# Fitting a nanobody to a DinB-like protein

A binder at this site must cover aromatic and aliphatic side chains while satisfying the acidic groups and exposed backbone beside them. The target is a DinB-like domain-containing protein from Bacteroidota, and the binder is a nanobody. All structures and binding outcomes here are computed, not measured.

Target sequence: MEKTDSLFISITDRSKVFNLLLKLSPDATPVFGSMTPQHMIEHLIQTIRYSNGTDTISLLYESTKAGQIKTGVIYTDNELPKGFKSPLLPKDGLATLQYVDLQTAINQLRIELEQFDQYFKDNPDAKPVNPLTGELAFEEWLVFHGKHFTHHFKQFGLL

Starting nanobody: QVQLQESGGGLVQAGGSLRLSCAASGYTFGILKVGWYRQAPGKEREFVAAIFSRGSTHYADSVKGRFTISRDNAKNTVYLQMNSLKPEDTAVYYCAARLYEDLREKYWGQGTQVTVSS

Here is the predicted structure of the unmutated complex.
Amino acid sequence: MEKTDSLFISITDRSKVFNLLLKLSPDATPVFGSMTPQHMIEHLIQTIRYSNGTDTISLLYESTKAGQIKTGVIYTDNELPKGFKSPLLPKDGLATLQYVDLQTAINQLRIELEQFDQYFKDNPDAKPVNPLTGELAFEEWLVFHGKHFTHHFKQFGLL
Amino acid sequence: QVQLQESGGGLVQAGGSLRLSCAASGYTFGILKVGWYRQAPGKEREFVAAIFSRGSTHYADSVKGRFTISRDNAKNTVYLQMNSLKPEDTAVYYCAARLYEDLREKYWGQGTQVTVSS
């Protein structure tokens, strides 16, 4: 049985990310989960903010568990599971939206990604904490965000 | 295209050492990460160690303290120094490269056998 290679987008290919997002209708229904398109974009914004010097957060798990998650997410080709849901998301309902509409949220995501680039340019040895894995260096964050964006882009049929 | 070739495998007694090499050729500029993986008979391939283009490293728990990954940029070669080898380290060892553009292990070597006798 041939194992299908995972396809991950890279957030370093900024034009590809935003070209794919041109296809996202505000009314799109997710293939899995219950997020609206804007909830998904704002969720990505928050995760980028943990890695771009804007927000800090403590590790949620014991170091052994976090290390196992880090190896599985960063150092294998495994996709995030379709049912994966961050423990930081509400168990019931959806998070409160922060932006007036989807396009405004997408514009903000671009700003946050530019801040991510600038943050690691200014702080090349920084290791901001990811709440699931613990500290990640720049290239480890690239892998994490690539898998995370791929997961949510598949959620809305963009990939 | 990137081509990877492993070398340095062989038979060694428990407690011994080997150094594996992974020579890269072709489009090496785009490599984000080179990793070592291993597969024992009847088992799934598992992660061993990796080095990113900026030099950061990561190790599986089972090899920490015993294995060291390093890189010689002039030779486009990544090394895995394996010390204090155990019979459980017996496997075919593969190197793989991940590119910035795709973030998946796209290029794989053919593998080199490491056998650790008790």

Residues are numbered sequentially along each chain, without an antibody numbering scheme. Initially, the binder's framework and CDR2 surround target Tyr75, CDR2 also meets Glu139, and CDR3 reaches the target's N-terminal stretch.

## The loops around target Asp77 and Glu139

Should lysine in place of binder Arg98 and threonine in place of Leu103 be adopted, the target is predicted to be held far more weakly. Arg98 pairs with target Asp77 and hydrogen-bonds to the backbone of Ile74 and Thr76, while Leu103 rests against Ser10. The variant has no reliably modelled placement, so neither replacement can be singled out.

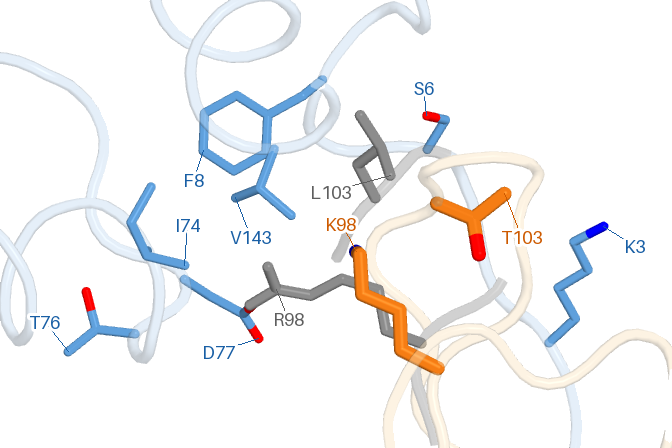
Lysine at 98 and threonine at 103 near target Phe8 and Asp77, with old side chains gray, new ones orange and target residues blue. Dashes in these pictures mark polar contacts in a single prediction; some don't hold up in repeat predictions, and the text doesn't count them.

The variant with phenylalanine in place of Leu32 and methionine in place of Tyr100, set against the starting design, is a weaker predicted binder. Both original residues contact target Glu139, the tyrosine through a hydrogen bond that methionine cannot reproduce. The new complex is too uncertain to establish a cause.

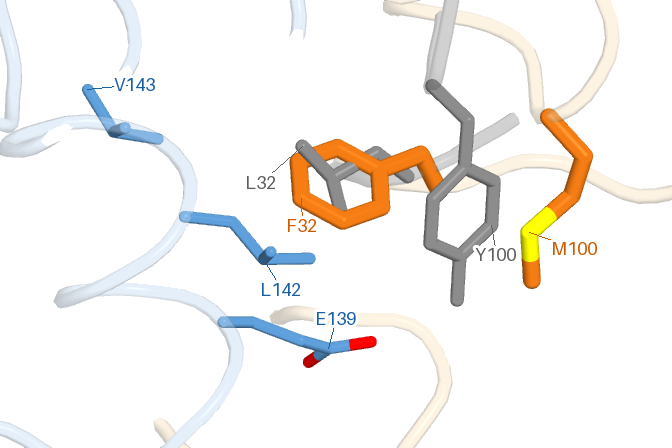
Phenylalanine at 32 and methionine at 100, laid onto the earlier complex, near target Glu139 and Leu142.

With leucine in place of Arg54 and glutamate in place of Asp102, predicted recognition is far poorer. Arg54 lies against target Phe138 and Glu139, whereas Asp102 only grazes the target. The placement is again uncertain, though removing a positive charge beside an acidic surface may contribute. The starting design stays.

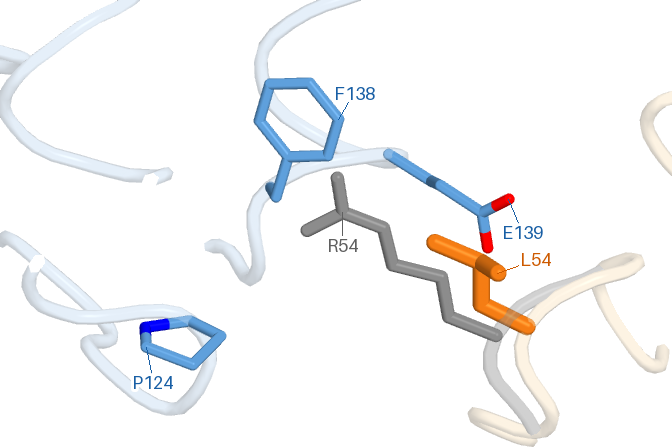
Leucine in place of Arg54 near target Pro124, Phe138 and Glu139.

## CDR2 and the target's N-terminal stretch

Threonine in place of both Phe52 and Arg104 gives a far better predicted binder, which is carried forward. Phe52 spans target Ile74, Tyr75, Glu139, Glu140 and Val143, but Thr52 keeps only Glu140. Thr104 gives up the arginine's contacts with Ser6 and Phe8. The binder shifts, bringing its Arg54 against target Pro124 and into a salt bridge with Asp125. Smaller side chains plausibly permit a better overall fit.

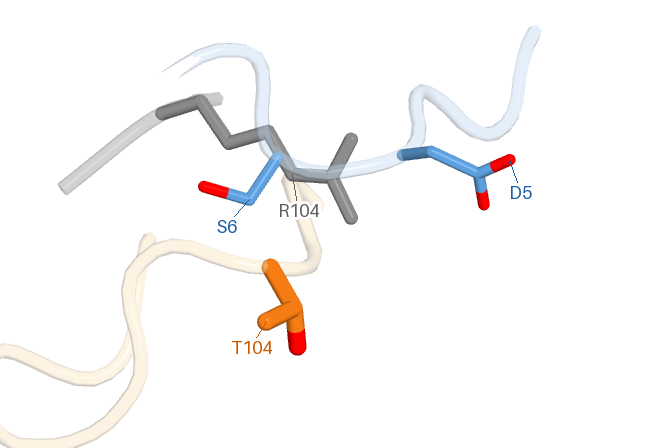
Threonine in place of Arg104 near target Asp5 and Ser6, with the old binder laid onto the new arrangement.

With lysine in place of both Leu99 and Glu105, serine in place of Thr104 and arginine in place of Lys106, predicted affinity rises, and all are kept. Positions 104 to 106 previously made little or no contact. Now Ser104 hydrogen-bonds to target Ser6 and the Phe8 backbone, Lys105 to the Thr4 backbone, and Arg106 pairs with Asp77. Position 99 still makes no steady contact. The gain probably comes from these added polar interactions.

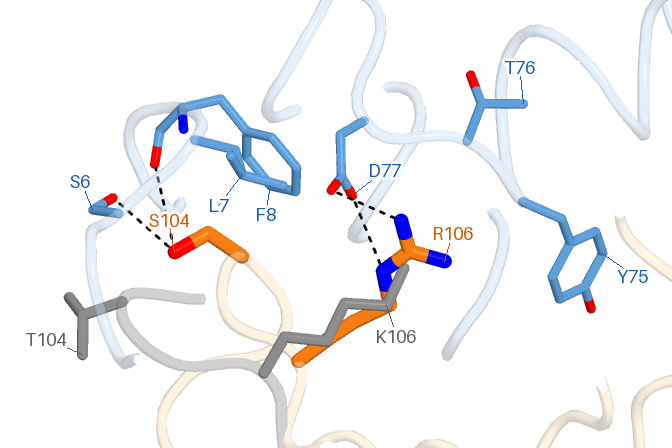
Serine at 104 and arginine at 106 near target Ser6, Phe8 and Asp77, with the old binder laid onto the new arrangement.

Should alanine in place of Ser53 and arginine in place of Ser104 be adopted, the target is expected to be held more weakly. Ala53 retains a backbone hydrogen bond to target Glu139 but lacks the hydroxyl that also bonds to it. Arg104 loses the Phe8 contacts and approaches the like charge of target Lys16. Either could explain the decline.

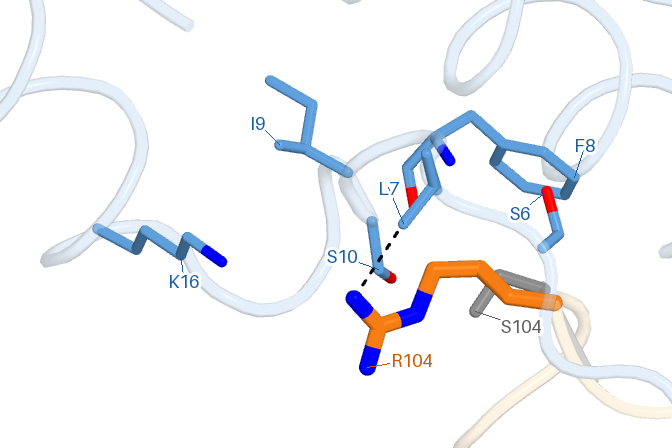
Arginine in place of Ser104 near target Ser6, Phe8 and Lys16.

## The helix face from target Glu139 to Val143

The next variant carries asparagine in place of Thr52, serine in place of Arg54, lysine in place of Arg98 and tyrosine in place of Leu103. Set against the best design so far, it is a far weaker predicted binder. Lys98 and Tyr103 preserve their predecessors' contacts on this helix. Asn52, however, loosens from target Glu140, and Ser54 loses the Asp125 salt bridge, suggesting that the trouble lies in CDR2.

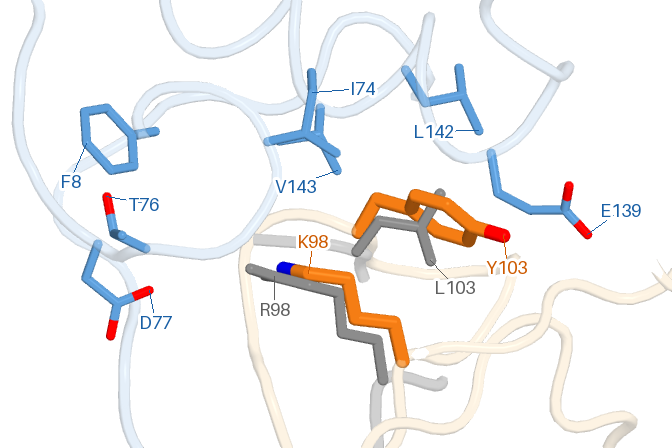
Lysine at 98 and tyrosine at 103 near target Glu139, Leu142 and Val143.

With isoleucine in place of Lys33 and leucine in place of Tyr100, predicted recognition improves, and both are carried forward. Position 33 moves from target Tyr75 to Glu139, while position 100 leaves Phe138 and only brushes Leu142. The benefit may be indirect: binder Arg98 hydrogen-bonds to the target's Ile74 backbone, Asp102 bonds to Ser6, and Leu103 reaches Phe8.

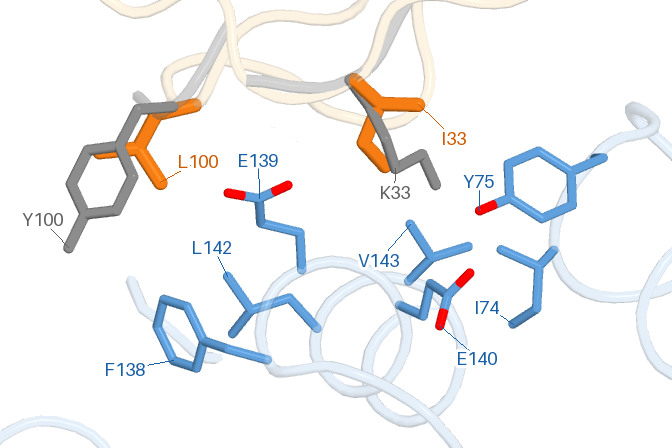
Isoleucine at 33 and leucine at 100 near target Tyr75, Phe138, Glu139 and Leu142.

Threonine in place of Val34, valine in place of Thr52, leucine in place of Arg98 and asparagine in place of Asp102 give essentially no change in predicted binding. Val52, similar in shape to threonine, keeps target Glu140 and adds Glu139. Asn102 preserves the Ser6 hydrogen bond, and position 34 stays out of contact. Leu98 loses the bond to Ile74, which appears dispensable here. The variant is not kept.

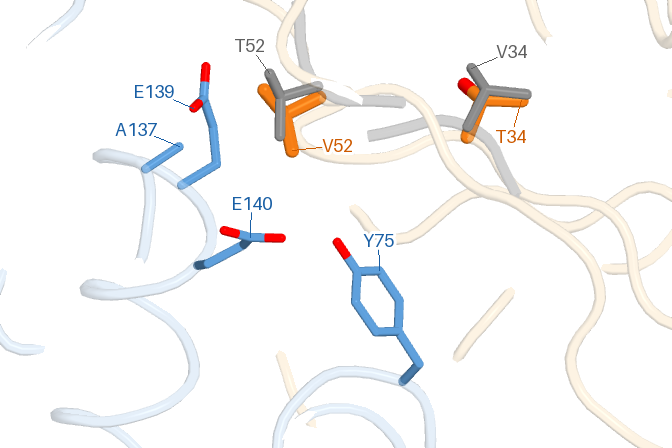
Threonine at 34 and valine at 52 near target Tyr75, Glu139 and Glu140.

With lysine in place of both Leu32 and Arg54, valine in place of Ile33 and asparagine in place of Asp102, predicted affinity holds steady, leaving the best design unchanged. Positions 32 and 33 still lie against target Glu139. Asn102 loosens from Ser6, and Lys54 forms no steady salt bridge with Asp125, so retaining a positive charge nearby may suffice.

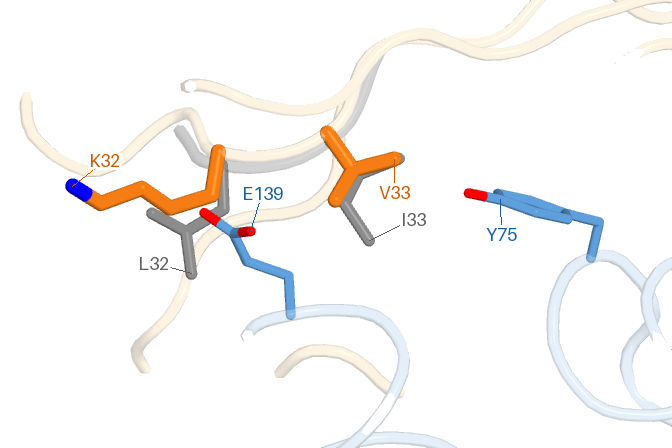
Lysine at 32 and valine at 33 near target Tyr75 and Glu139.

## Around target Tyr75 and the edges of the site

Should arginine in place of Thr52, aspartate in place of Ser56, phenylalanine in place of His58 and serine in place of Leu103 be adopted, the target is predicted to be held far more weakly. Arg52 gains a salt bridge with target Glu139, and Asp56 gains one with Lys127. Yet Phe58 cannot make histidine's hydrogen bond to Thr71, and Ser103 abandons Phe8 and Val143. The new ion pairs apparently fail to repay such losses.

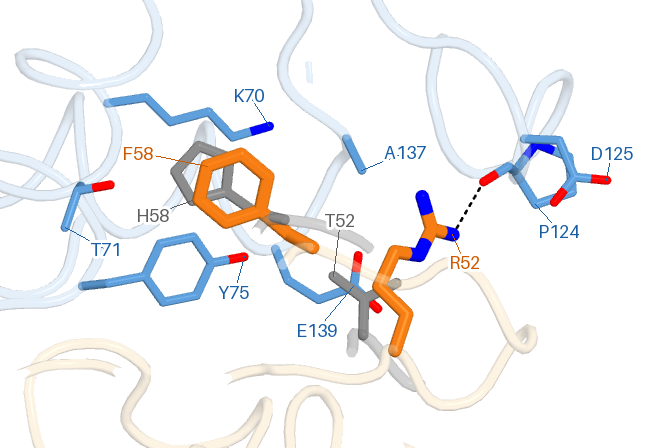
Arginine at 52 and phenylalanine at 58 near target Thr71, Tyr75 and Glu139.

The variant with tyrosine in place of Ile33 and glutamate in place of Arg106 is predicted to be about equivalent to the best design so far, which stays. Glu106 turns the salt bridge with target Asp77 into a meeting of like charges. Tyr33 may compensate, leaving Glu139 to lie against Tyr75 and hydrogen-bond to the Ile74 backbone.

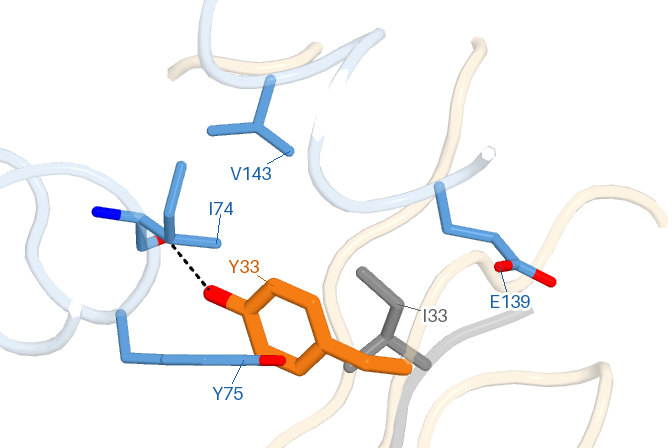
Tyrosine in place of Ile33 near target Ile74, Tyr75 and Glu139.

With proline in place of Arg54 and asparagine in place of Arg106, predicted recognition is poorer. The salt bridges to target Asp125 and Asp77 both disappear, and CDR3 loses hydrogen bonds to Ser6 and Leu7. Since glutamate at 106 is tolerated in the preceding variant, proline is the likelier cause.

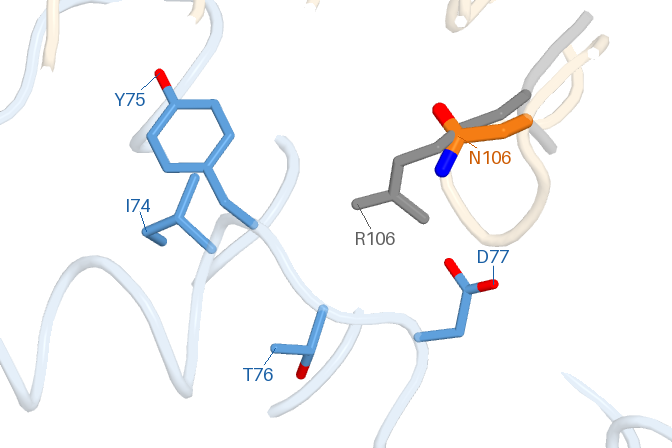
Asparagine in place of Arg106 near target Tyr75 and Asp77.

Glycine in place of Ala50 and asparagine in place of Ser56 give no clear change in predicted binding, and neither is kept. Removing the methyl group loosens contact with target Tyr75, while the larger Asn56 settles against Ala137. Binder Ile33 also reaches Tyr75, perhaps offsetting the loss.

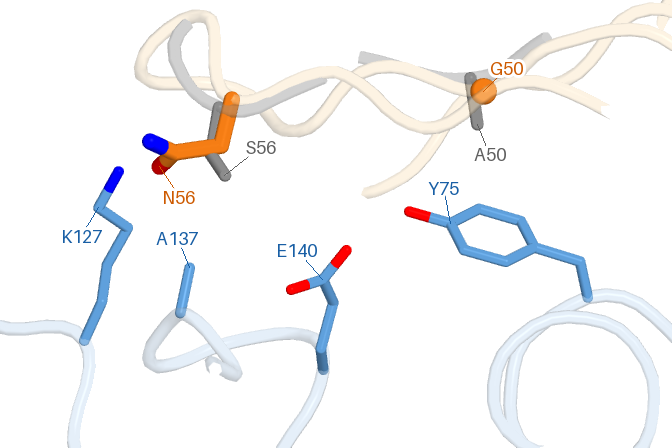
Glycine at 50 and asparagine at 56 near target Tyr75 and Ala137.

With methionine in place of Leu32 and isoleucine in place of Leu100, predicted affinity again holds steady. Met32 keeps target Glu139 and adds Phe138, while Ile100, like leucine, only skims Leu142. These conservative exchanges are not carried forward.

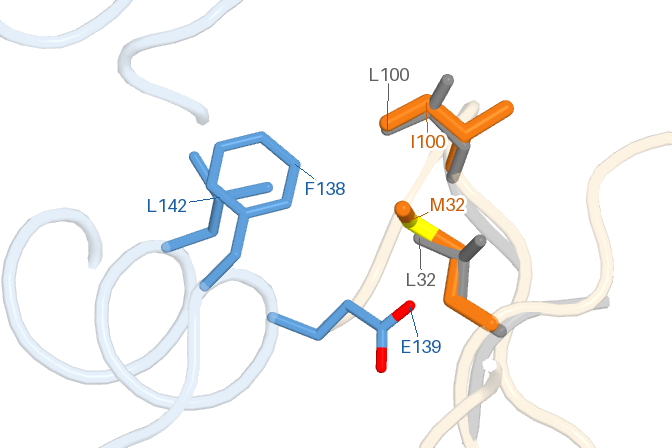
Methionine at 32 and isoleucine at 100 near target Phe138, Glu139 and Leu142.

## What the target asks of a binder

The best design overall carries Ile33, Thr52, Lys99, Leu100, Ser104, Lys105 and Arg106. Its interface is confidently modelled, and it is predicted to bind far better than the starting nanobody.

Final nanobody: QVQLQESGGGLVQAGGSLRLSCAASGYTFGILIVGWYRQAPGKEREFVAAITSRGSTHYADSVKGRFTISRDNAKNTVYLQMNSLKPEDTAVYYCAARKLEDLSKRYWGQGTQVTVSS

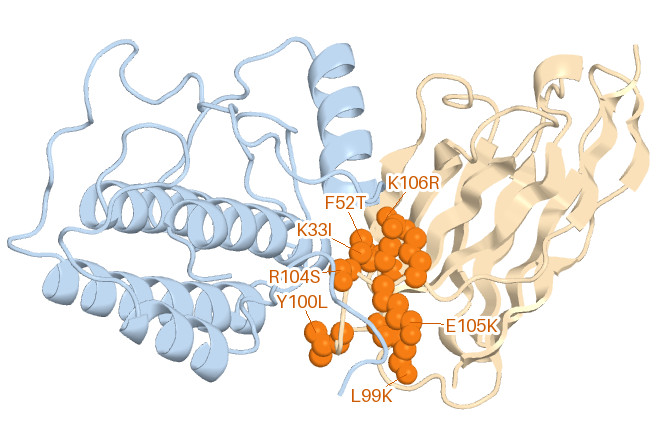
The final complex, with the target pale blue, the binder pale orange and side chains that differ from the start as orange spheres.

Every variant combines replacements, so individual preferences remain inferences. The predictions favor keeping binder Tyr37, Phe47 and His58 around target Tyr75 and Thr71, although Tyr37 and Phe47 are never varied. In CDR2 they favor a small branched residue at 52, serine at 53 for target Glu139, and a positive side chain at 54 near Asp125. In CDR3 they favor an aliphatic residue at 100, leucine at 103 against target Phe8, Leu142 and Val143, and serine at 104 beside the N-terminal backbone. Lys105 and Arg106 add polar contacts, though the charge at 106 seems negotiable, and positions 32 and 33 accept varied side chains.

The predictions discourage bulk at 52, an uncharged residue at 54, a small polar residue at 103 and arginine at 104 near target Lys16. They also discourage adding salt bridges at the expense of existing hydrophobic contacts and hydrogen bonds.